Client: The target is a Holliday junction resolvase, with this sequence: MTGYASNRFRHNCSAKGCYYETLPDWTWMEKVFPRGIMPTDIDGMVELNSHFLFIEQKRAGVGLESGGQGLAMKRLSKLPGVTVVLFRPALTTPGGYQFLWIRDAKGSGWQDATLADFAVWLDLWCTNALSDSQAA
My starting design, a 71-residue minibinder, is: QIFRLLNLDDMQDFFLLVLRFRKEMNNMIRASPGLSDGEKEELLRIVQEEVEEFLEKAREEFREYRAKKAQ

Modelled complex:
Amino acid sequence: MTGYASNRFRHNCSAKGCYYETLPDWTWMEKVFPRGIMPTDIDGMVELNSHFLFIEQKRAGVGLESGGQGLAMKRLSKLPGVTVVLFRPALTTPGGYQFLWIRDAKGSGWQDATLADFAVWLDLWCTNALSDSQAA
Amino acid sequence: QIFRLLNLDDMQDFFLLVLRFRKEMNNMIRASPGLSDGEKEELLRIVQEEVEEFLEKAREEFREYRAKKAQ
Repeated sequence: MTGYASNRFRHNCSAKGCYYETLPDWTWMEKVFPRGIMPTDIDGMVELNSHFLFIEQKRAGVGLESGGQGLAMKRLSKLPGVTVVLFRPALTTPGGYQFLWIRDAKGSGWQDATLADFAVWLDLWCTNALSDSQAA
Repeated sequence: QIFRLLNLDDMQDFFLLVLRFRKEMNNMIRASPGLSDGEKEELLRIVQEEVEEFLEKAREEFREYRAKKAQ
């Protein structure tokens, strides 16, 4: 239950005492970074045996952005042991989702799948990460 | 054969192939003019169960293959 606290820079938490209500306004960073770059949130990240899985949630029907975050995710996926997964609710399948896997800057295309399907893939990812004897 | 899965890319390709197979089976079932709605629902459930069992078996075989290769 309490593990749902978002680590997003932007937040819409309205509950009094919300962790995000205590964060400063970060907009001044725009003036520090070249070209007006701003930090972005990471929706989810899992590390296992020096392998990293980045998980980004999108709203239904929203694709991968061609700029900033989308480019960063593709570049991130080129690092050894790094996989990026985007997911969004499927528009036409109640309770279903769509997933996009990115590795080495190559995307799988959006795939219809259930959370049960994704759980199987996660086990495969975990098994692969744990099998890597060179990740020490 | 599943026993030849060597890395995450191979596992990914296999996983996507299975998802595509299920989608094609489901499309055929939904489009069948001679099936009642109840028959379609039952066949869709069977396809889902068969795919889930197949994916579970493949996952276990991959674990066994990787364990043997690590010796």
Where do they meet?

Consultant: The binder's two helices lie against a helical stretch of the target from Asp117 to Ser131, and the first also reaches Trp101, Arg103, Ser108 and Gln111. Residues numbered above 100 here belong to the target. All structures and shifts in binding are computed, with no measurement to confirm them. We compare each variant with the template, the best design so far.

Client: Imagine a variant differing only by M11A and Q12T. How does its affinity compare?

Consultant: Much higher, by prediction, so it becomes the template. In the first helix, Ala11 only grazes the target's Leu124, where methionine packs. Thr12 keeps glutamine's contacts with Trp101 and Trp121, including the hydrogen bond to Trp121, and adds Arg103. That arginine also gains a backbone hydrogen bond with Asp9 and a salt bridge with Asp13. Shorter side chains may let the helix settle closer, but neither change can be credited alone.

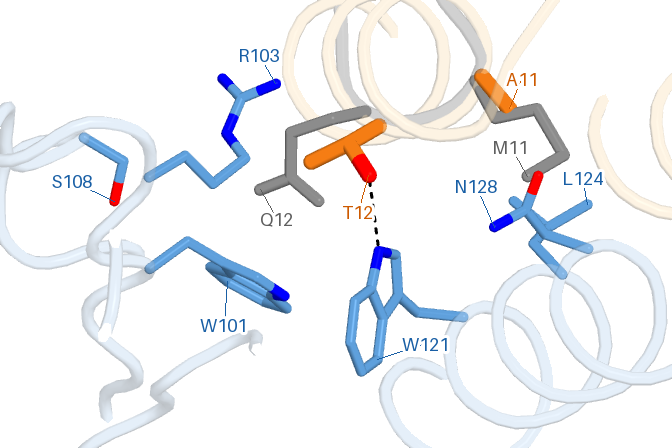
Q12T and M11A near the target's Trp101, Arg103, Trp121 and Leu124, with old side chains gray, new ones orange and target residues blue. The close-ups each come from a single predicted structure, whose polar contacts are dashed; only those that persist from model to model count as bonds in the text.

Client: If we introduce F62V, should we expect improvement?

Consultant: No, expect a steep decline. Phe62, in the second helix, rests on Leu124, Thr127 and Asn128. Valine misses Asn128, the pose shifts, and the binder's Leu8 loses Trp125 and Asn128. The large ring probably helps seat both helices.

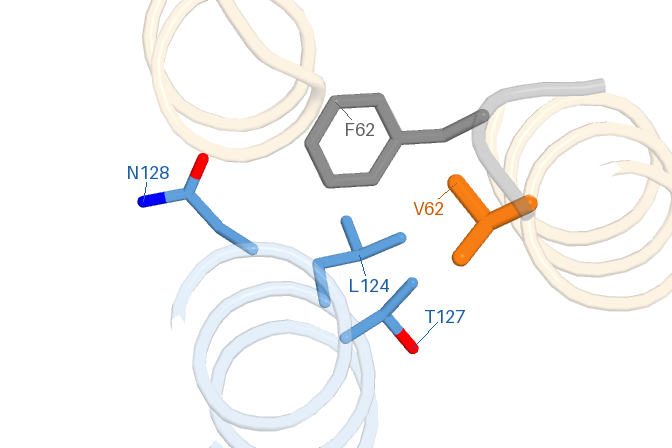
F62V beside the target's Leu124, Thr127 and Asn128.

Client: Tell me what L19A with R66E does to affinity.

Consultant: It sharply lowers predicted affinity. In the template, Leu19 lies against Asp117, while Arg66 touches Thr127 and hydrogen-bonds to Asn128 and Ser131. Trimming one and reversing the other's charge could disturb both ends of the site, but the variant has no reliable pose to show how.

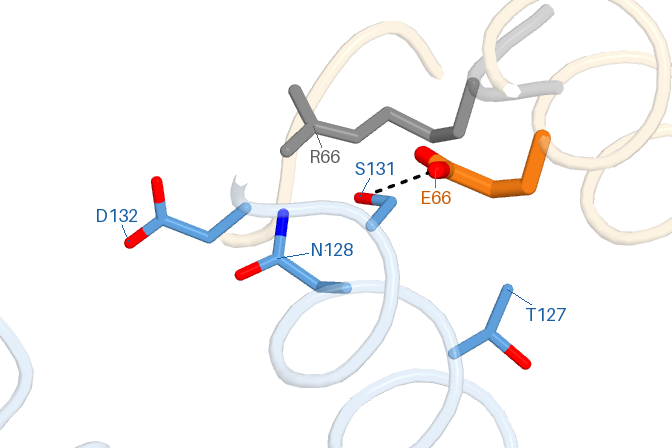
R66E with the target's Thr127, Asn128, Ser131 and Asp132.

Client: Is the variant with L19E and A70V a stronger binder?

Consultant: No, it is predicted to be far weaker, and its placement is uncertain. Ala70 has no lasting target contact, so I suspect Glu19, which would put a negative charge beside the target's Asp117.

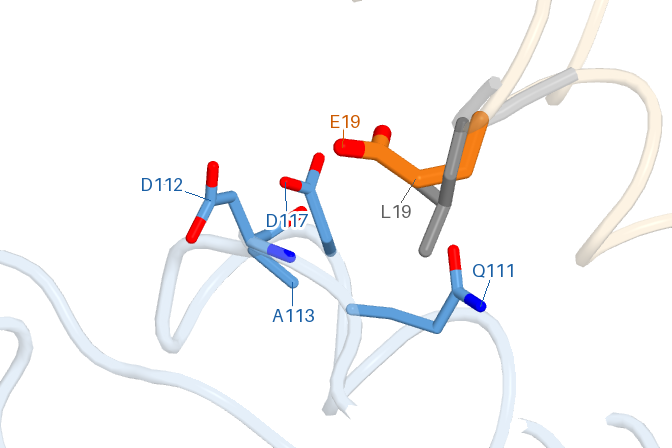
L19E, with the variant overlaid on the template's pose, near the target's Gln111, Asp112, Ala113 and Asp117.

Client: Suppose only T12F and F15V differ. How does affinity compare?

Consultant: It is computed to be much lower, with no trustworthy pose. Phenylalanine at 12 cannot supply threonine's hydrogen bond to Trp121 and may crowd it. Valine at 15 gives up a ring spanning Trp101, Asp117, Val120 and Trp121. Either could be responsible.

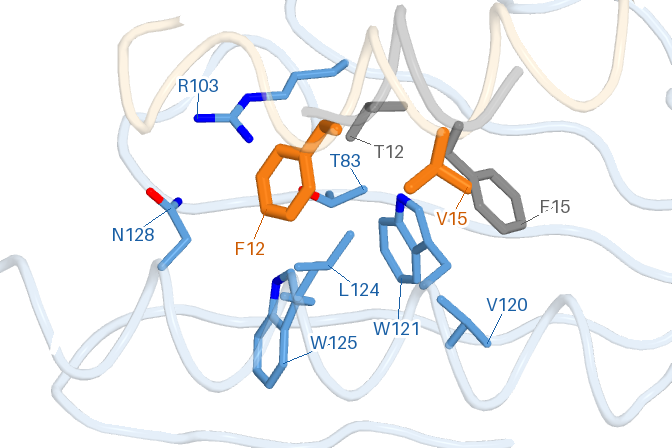
T12F and F15V among the target's Arg103, Val120, Trp121, Leu124 and Trp125.

Client: Should we expect improvement from L8S with L16R?

Consultant: No, expect a large decline. Ser8 loses leucine's hold on Leu124, Trp125 and Asn128. Arg16 keeps leucine's contacts with Trp101, Ser108 and Gln111 and adds hydrogen bonds to the last two, but Asp9 lets go of Arg103. The new polar bonds apparently cannot offset the losses.

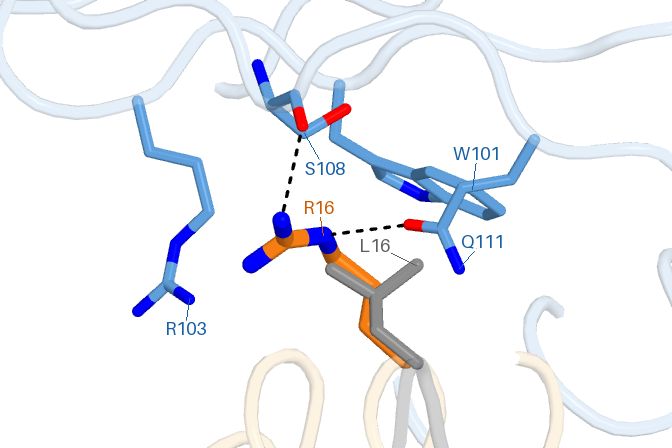
L16R near the target's Trp101, Arg103, Ser108 and Gln111.

Client: What does L16V do to affinity?

Consultant: It greatly lowers it in the prediction. Valine still touches Trp101 but falls short of Ser108 and Gln111, and Asp9 again loses Arg103. Being hydrophobic seems insufficient here without leucine's reach, and valine's branching near the backbone also suits helices less well.

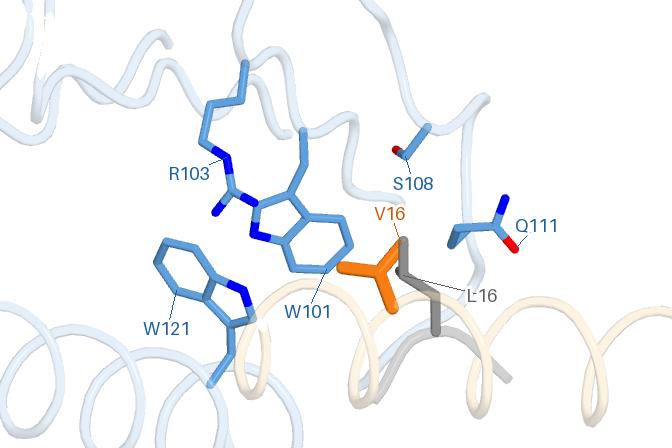
L16V with the target's Trp101, Ser108 and Gln111.

Client: Is the variant with L8M and F15W stronger?

Consultant: No, it is modelled as far weaker. Met8 keeps leucine's partners and adds Trp121, Trp15 touches the same residues as phenylalanine, and Arg66 slips off Thr127. These contacts hardly explain so large a drop, though the bigger ring may fit awkwardly.

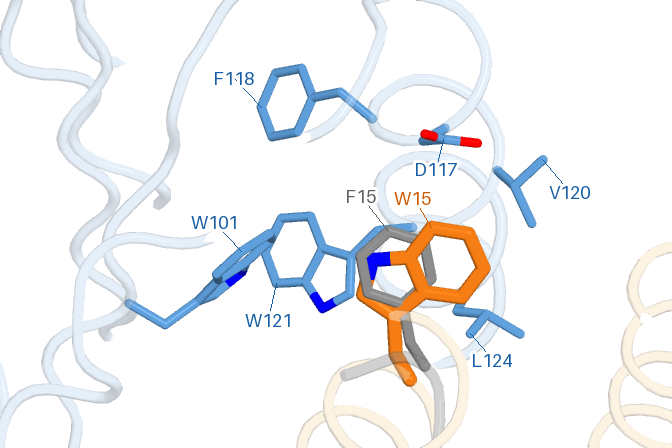
F15W among the target's Trp101, Asp117, Val120 and Trp121.

Client: Imagine T12D as the only difference. How does affinity compare?

Consultant: Much lower, by prediction. Aspartate keeps the hydrogen bond to Trp121 and forms a salt bridge with Arg103, but loses threonine's snug packing against those two and Trp101. Asp13's salt bridge and Asp9's backbone bond to Arg103 also disappear. A charge beside the tryptophans is probably costly, and it may compete with the neighbouring aspartates.

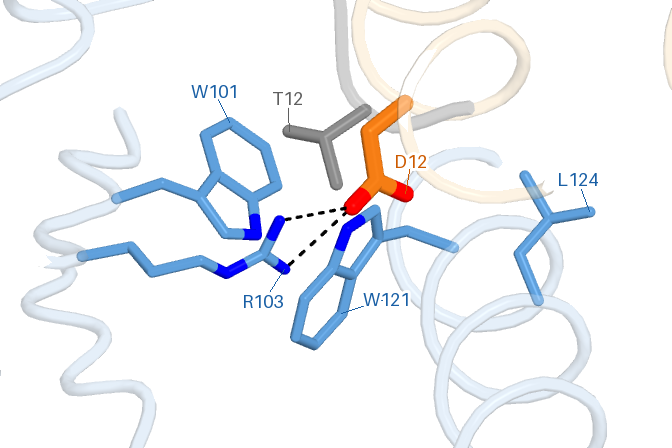
T12D beside the target's Trp101, Arg103 and Trp121.

Client: If we introduce L8I and A11S, should the binder improve?

Consultant: No, expect a decline. Ser11 sits more firmly against Leu124 than alanine does, but Ile8 has no stable contact in place of leucine's with Leu124, Trp125 and Asn128. Side-chain shape may matter at 8, although serine's polarity could contribute.

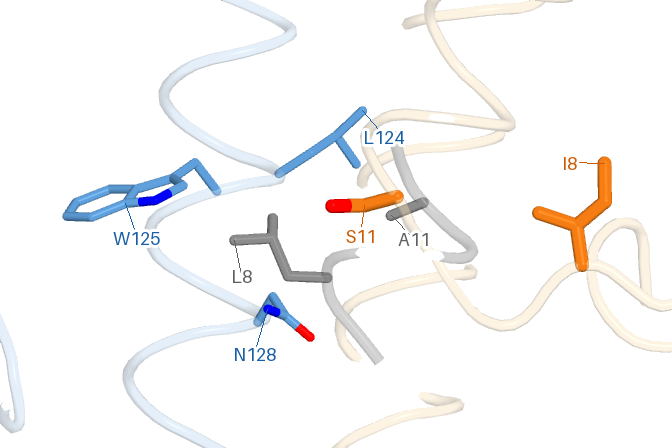
L8I and A11S, with the old binder overlaid on the new pose, near the target's Leu124, Trp125 and Asn128.

Client: Tell me what F15A does to affinity.

Consultant: It lowers predicted affinity drastically, leaving no dependable pose. A methyl group cannot cover the patch formed by Trp101, Asp117, Val120 and Trp121. Because this change comes alone, it is good evidence that Phe15 is an anchor.

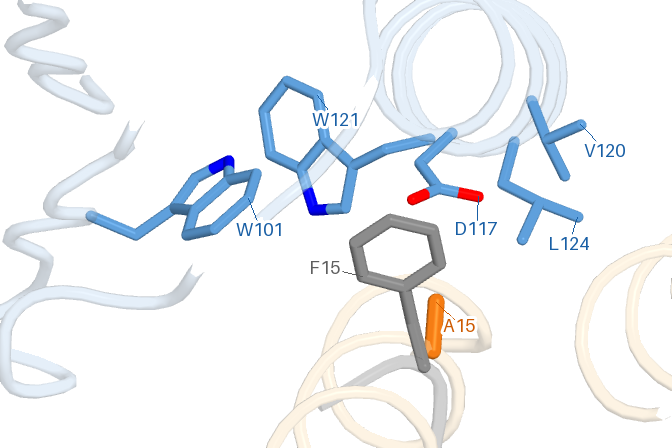
F15A facing the target's Trp101, Asp117, Val120 and Trp121.

Client: Is the variant with L8F and R66I stronger?

Consultant: No, it is predicted to be about equivalent, so the template stays. Phe8 keeps leucine's contacts and adds Trp121. Ile66 still touches Thr127 and Ser131, without arginine's hydrogen bonds. Both changes may be tolerated, or their effects may cancel.

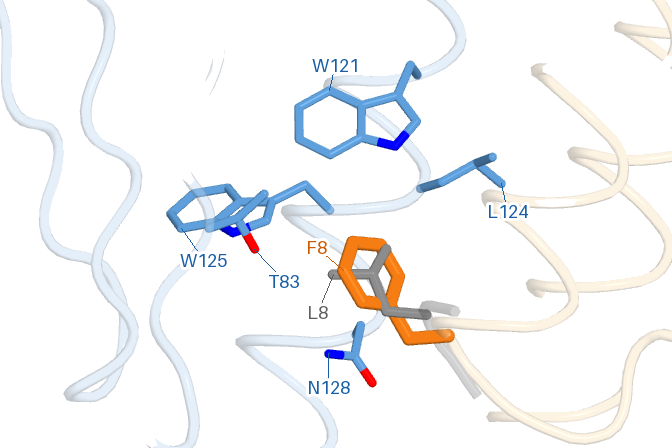
L8F near the target's Trp121, Leu124, Trp125 and Asn128.

Client: Picture a variant with just L8W and K23R. How does affinity compare?

Consultant: It is computed to be much lower. Trp8 finds no regular contact, perhaps being too bulky for a spot that accommodates leucine or phenylalanine. Arg23 also trades lysine's salt bridge with Asp112 for a hydrogen bond to Gln111, so the cause is unclear.

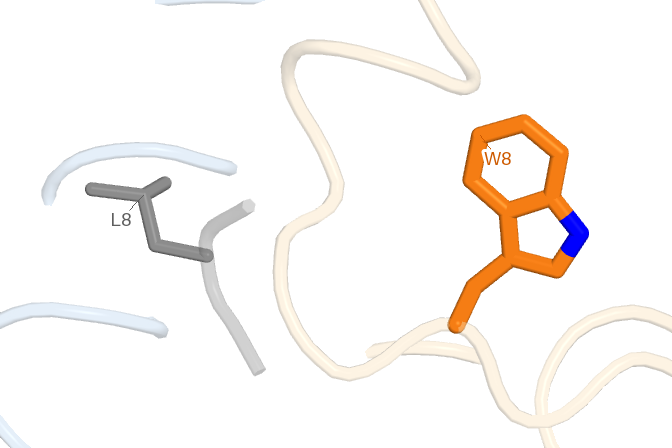
L8W, with the old binder overlaid on the new pose and no target residue near enough to draw.

Client: Should we expect improvement from F15M with R22S?

Consultant: No, expect a severe decline. Met15 retains Asp117 and Trp121 but misses Trp101 and Val120, and Ser22 loses arginine's salt bridge with Asp117. Reduced packing and lost charge pairing could both contribute.

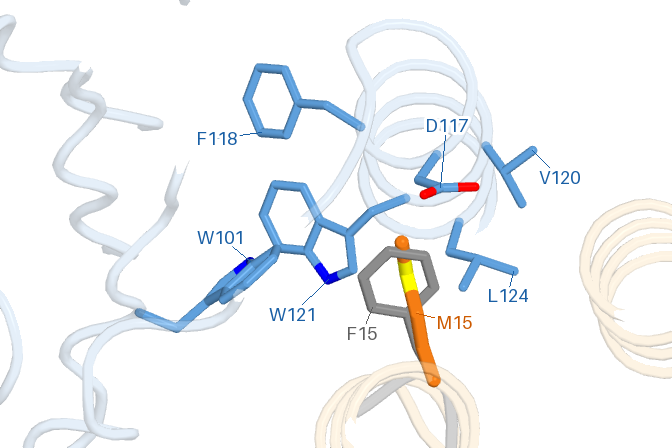
F15M with the target's Trp101, Asp117, Val120 and Trp121.

Client: What does R59W do to affinity?

Consultant: It lowers it in the prediction. Tryptophan lies against Asp123 and Leu124 just as this second-helix arginine does, but cannot form its salt bridge with Asp123. The positive charge is probably what counts.

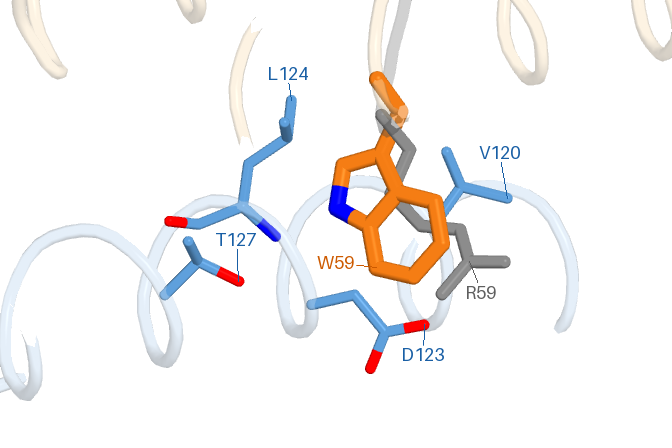
R59W beside the target's Asp123 and Leu124.

Client: Is the R66M variant stronger?

Consultant: Yes, it is predicted to be stronger, and it becomes the template. Methionine gives up arginine's hydrogen bonds but nestles against Thr127, Asn128 and Ser131, while Ala11 closes on Leu124. Those bonds may be worth little near solvent, and a flexible, uncharged chain seems to fit better. It also reaches Asn128, which isoleucine misses.

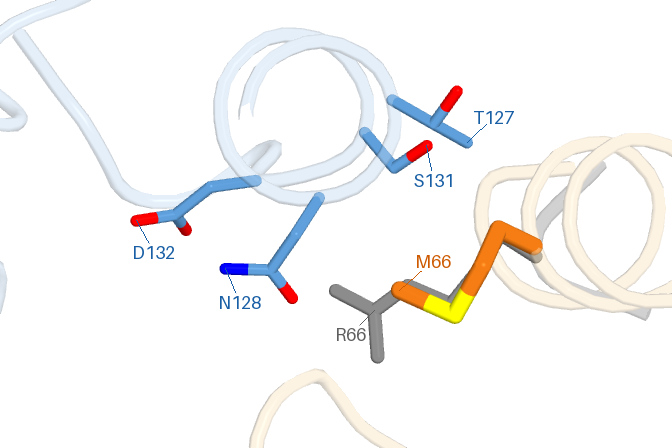
R66M near the target's Thr127, Asn128 and Ser131.

Client: Imagine that template differing only by L17A and R45Q. How does affinity compare?

Consultant: Roughly unchanged, by prediction, so we keep the template. Neither position holds a contact with the target before or after. The binder's Arg20 and Lys23 lose their contacts with Ser108, Gln111 and Asp112, which suggests these are dispensable.

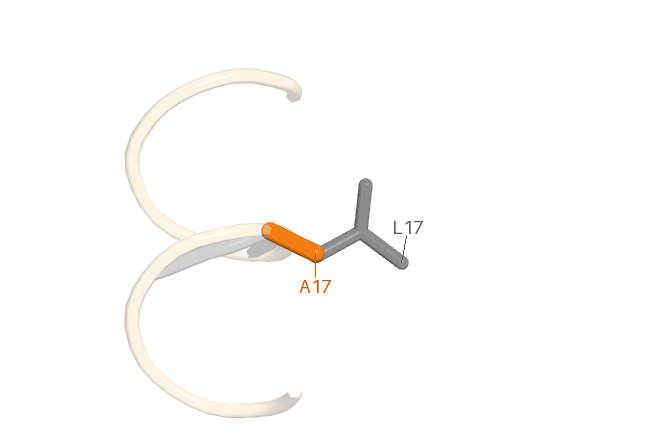
L17A, with no target residue close enough to be shown.

Client: If we introduce R20T and F62A, should we expect improvement?

Consultant: No, expect a large decline. Thr20 loses arginine's hydrogen bond to the Ser108 backbone and only brushes Gln111. Ala62 scarcely reaches Leu124 and leaves Thr127 and Asn128. Given the F62V result, the missing ring is the likelier cause.

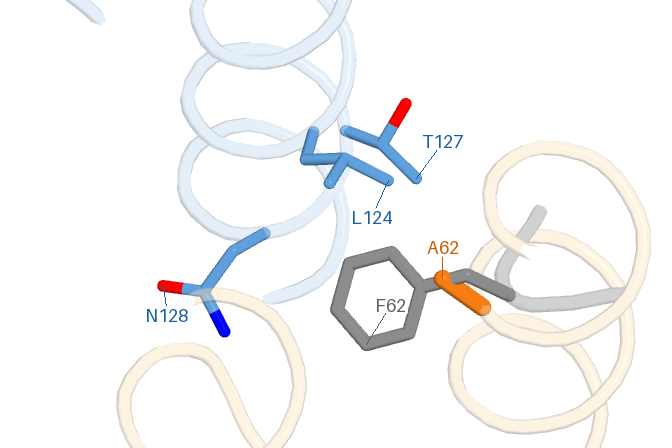
F62A facing the target's Leu124, Thr127 and Asn128.

Client: Tell me what L55T with F62N does to affinity.

Consultant: It sharply lowers predicted affinity. Thr55 sits closer against Val120 than leucine does, but Asn62 only skims the ring's three partners, and Leu8 loses Leu124. The changes are not separated, though this again fits a need for nonpolar bulk at 62.

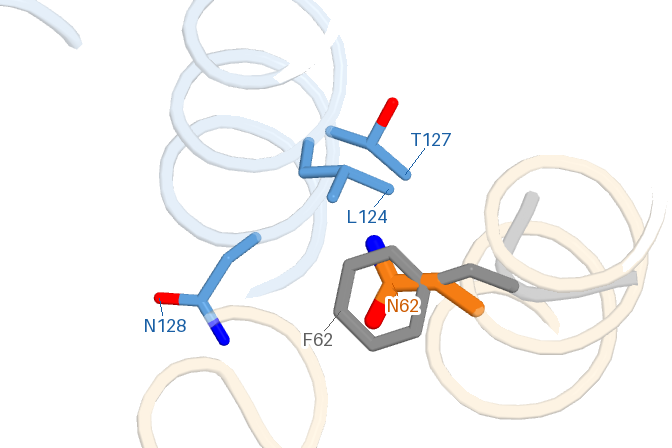
F62N with the target's Leu124, Thr127 and Asn128.

Client: Which design comes out best overall?

Consultant: The one carrying M11A, Q12T and R66M, which has a confidently modelled interface and is predicted to bind far better than the start: QIFRLLNLDDATDFFLLVLRFRKEMNNMIRASPGLSDGEKEELLRIVQEEVEEFLEKAREEFREYMAKKAQ

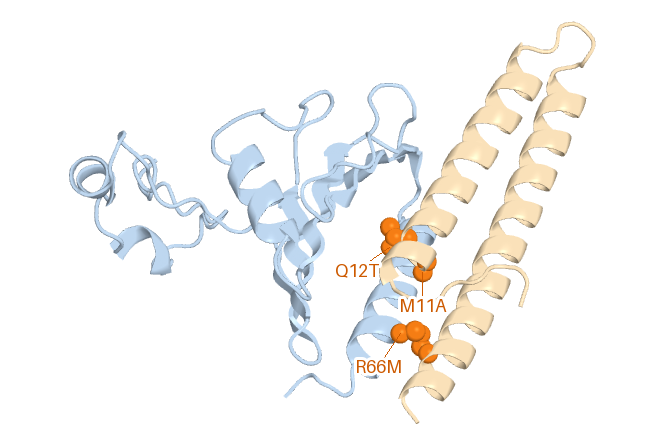
The final complex, with the target pale blue, the binder pale orange and side chains that differ from the start as orange spheres.

Client: So what does this target want from a binder?

Consultant: The predictions favor a well-fitted hydrophobic core: Phe15 against Trp101 and Trp121, Leu16 reaching from Trp101 to Ser108 and Gln111, and Phe62 across Leu124, Thr127 and Asn128. Shrinking any of these fares badly. They also favor small Ala11 with neutral, hydrogen-bonding Thr12, and methionine at 66. Leucine, or possibly phenylalanine, suits position 8 and leucine suits 19, though that evidence comes only from paired changes.

Around the core, the favored designs pair the binder's Arg59 with Asp123, Arg22 with Asp117, and Asp9 and Asp13 with Arg103, although only Arg59 is changed on its own. The predictions argue against a negative charge at 12 and probably 19, and against tryptophan at 59 and possibly at 8 and 15. Above all, avoid trading close packing for an extra hydrogen bond or salt bridge.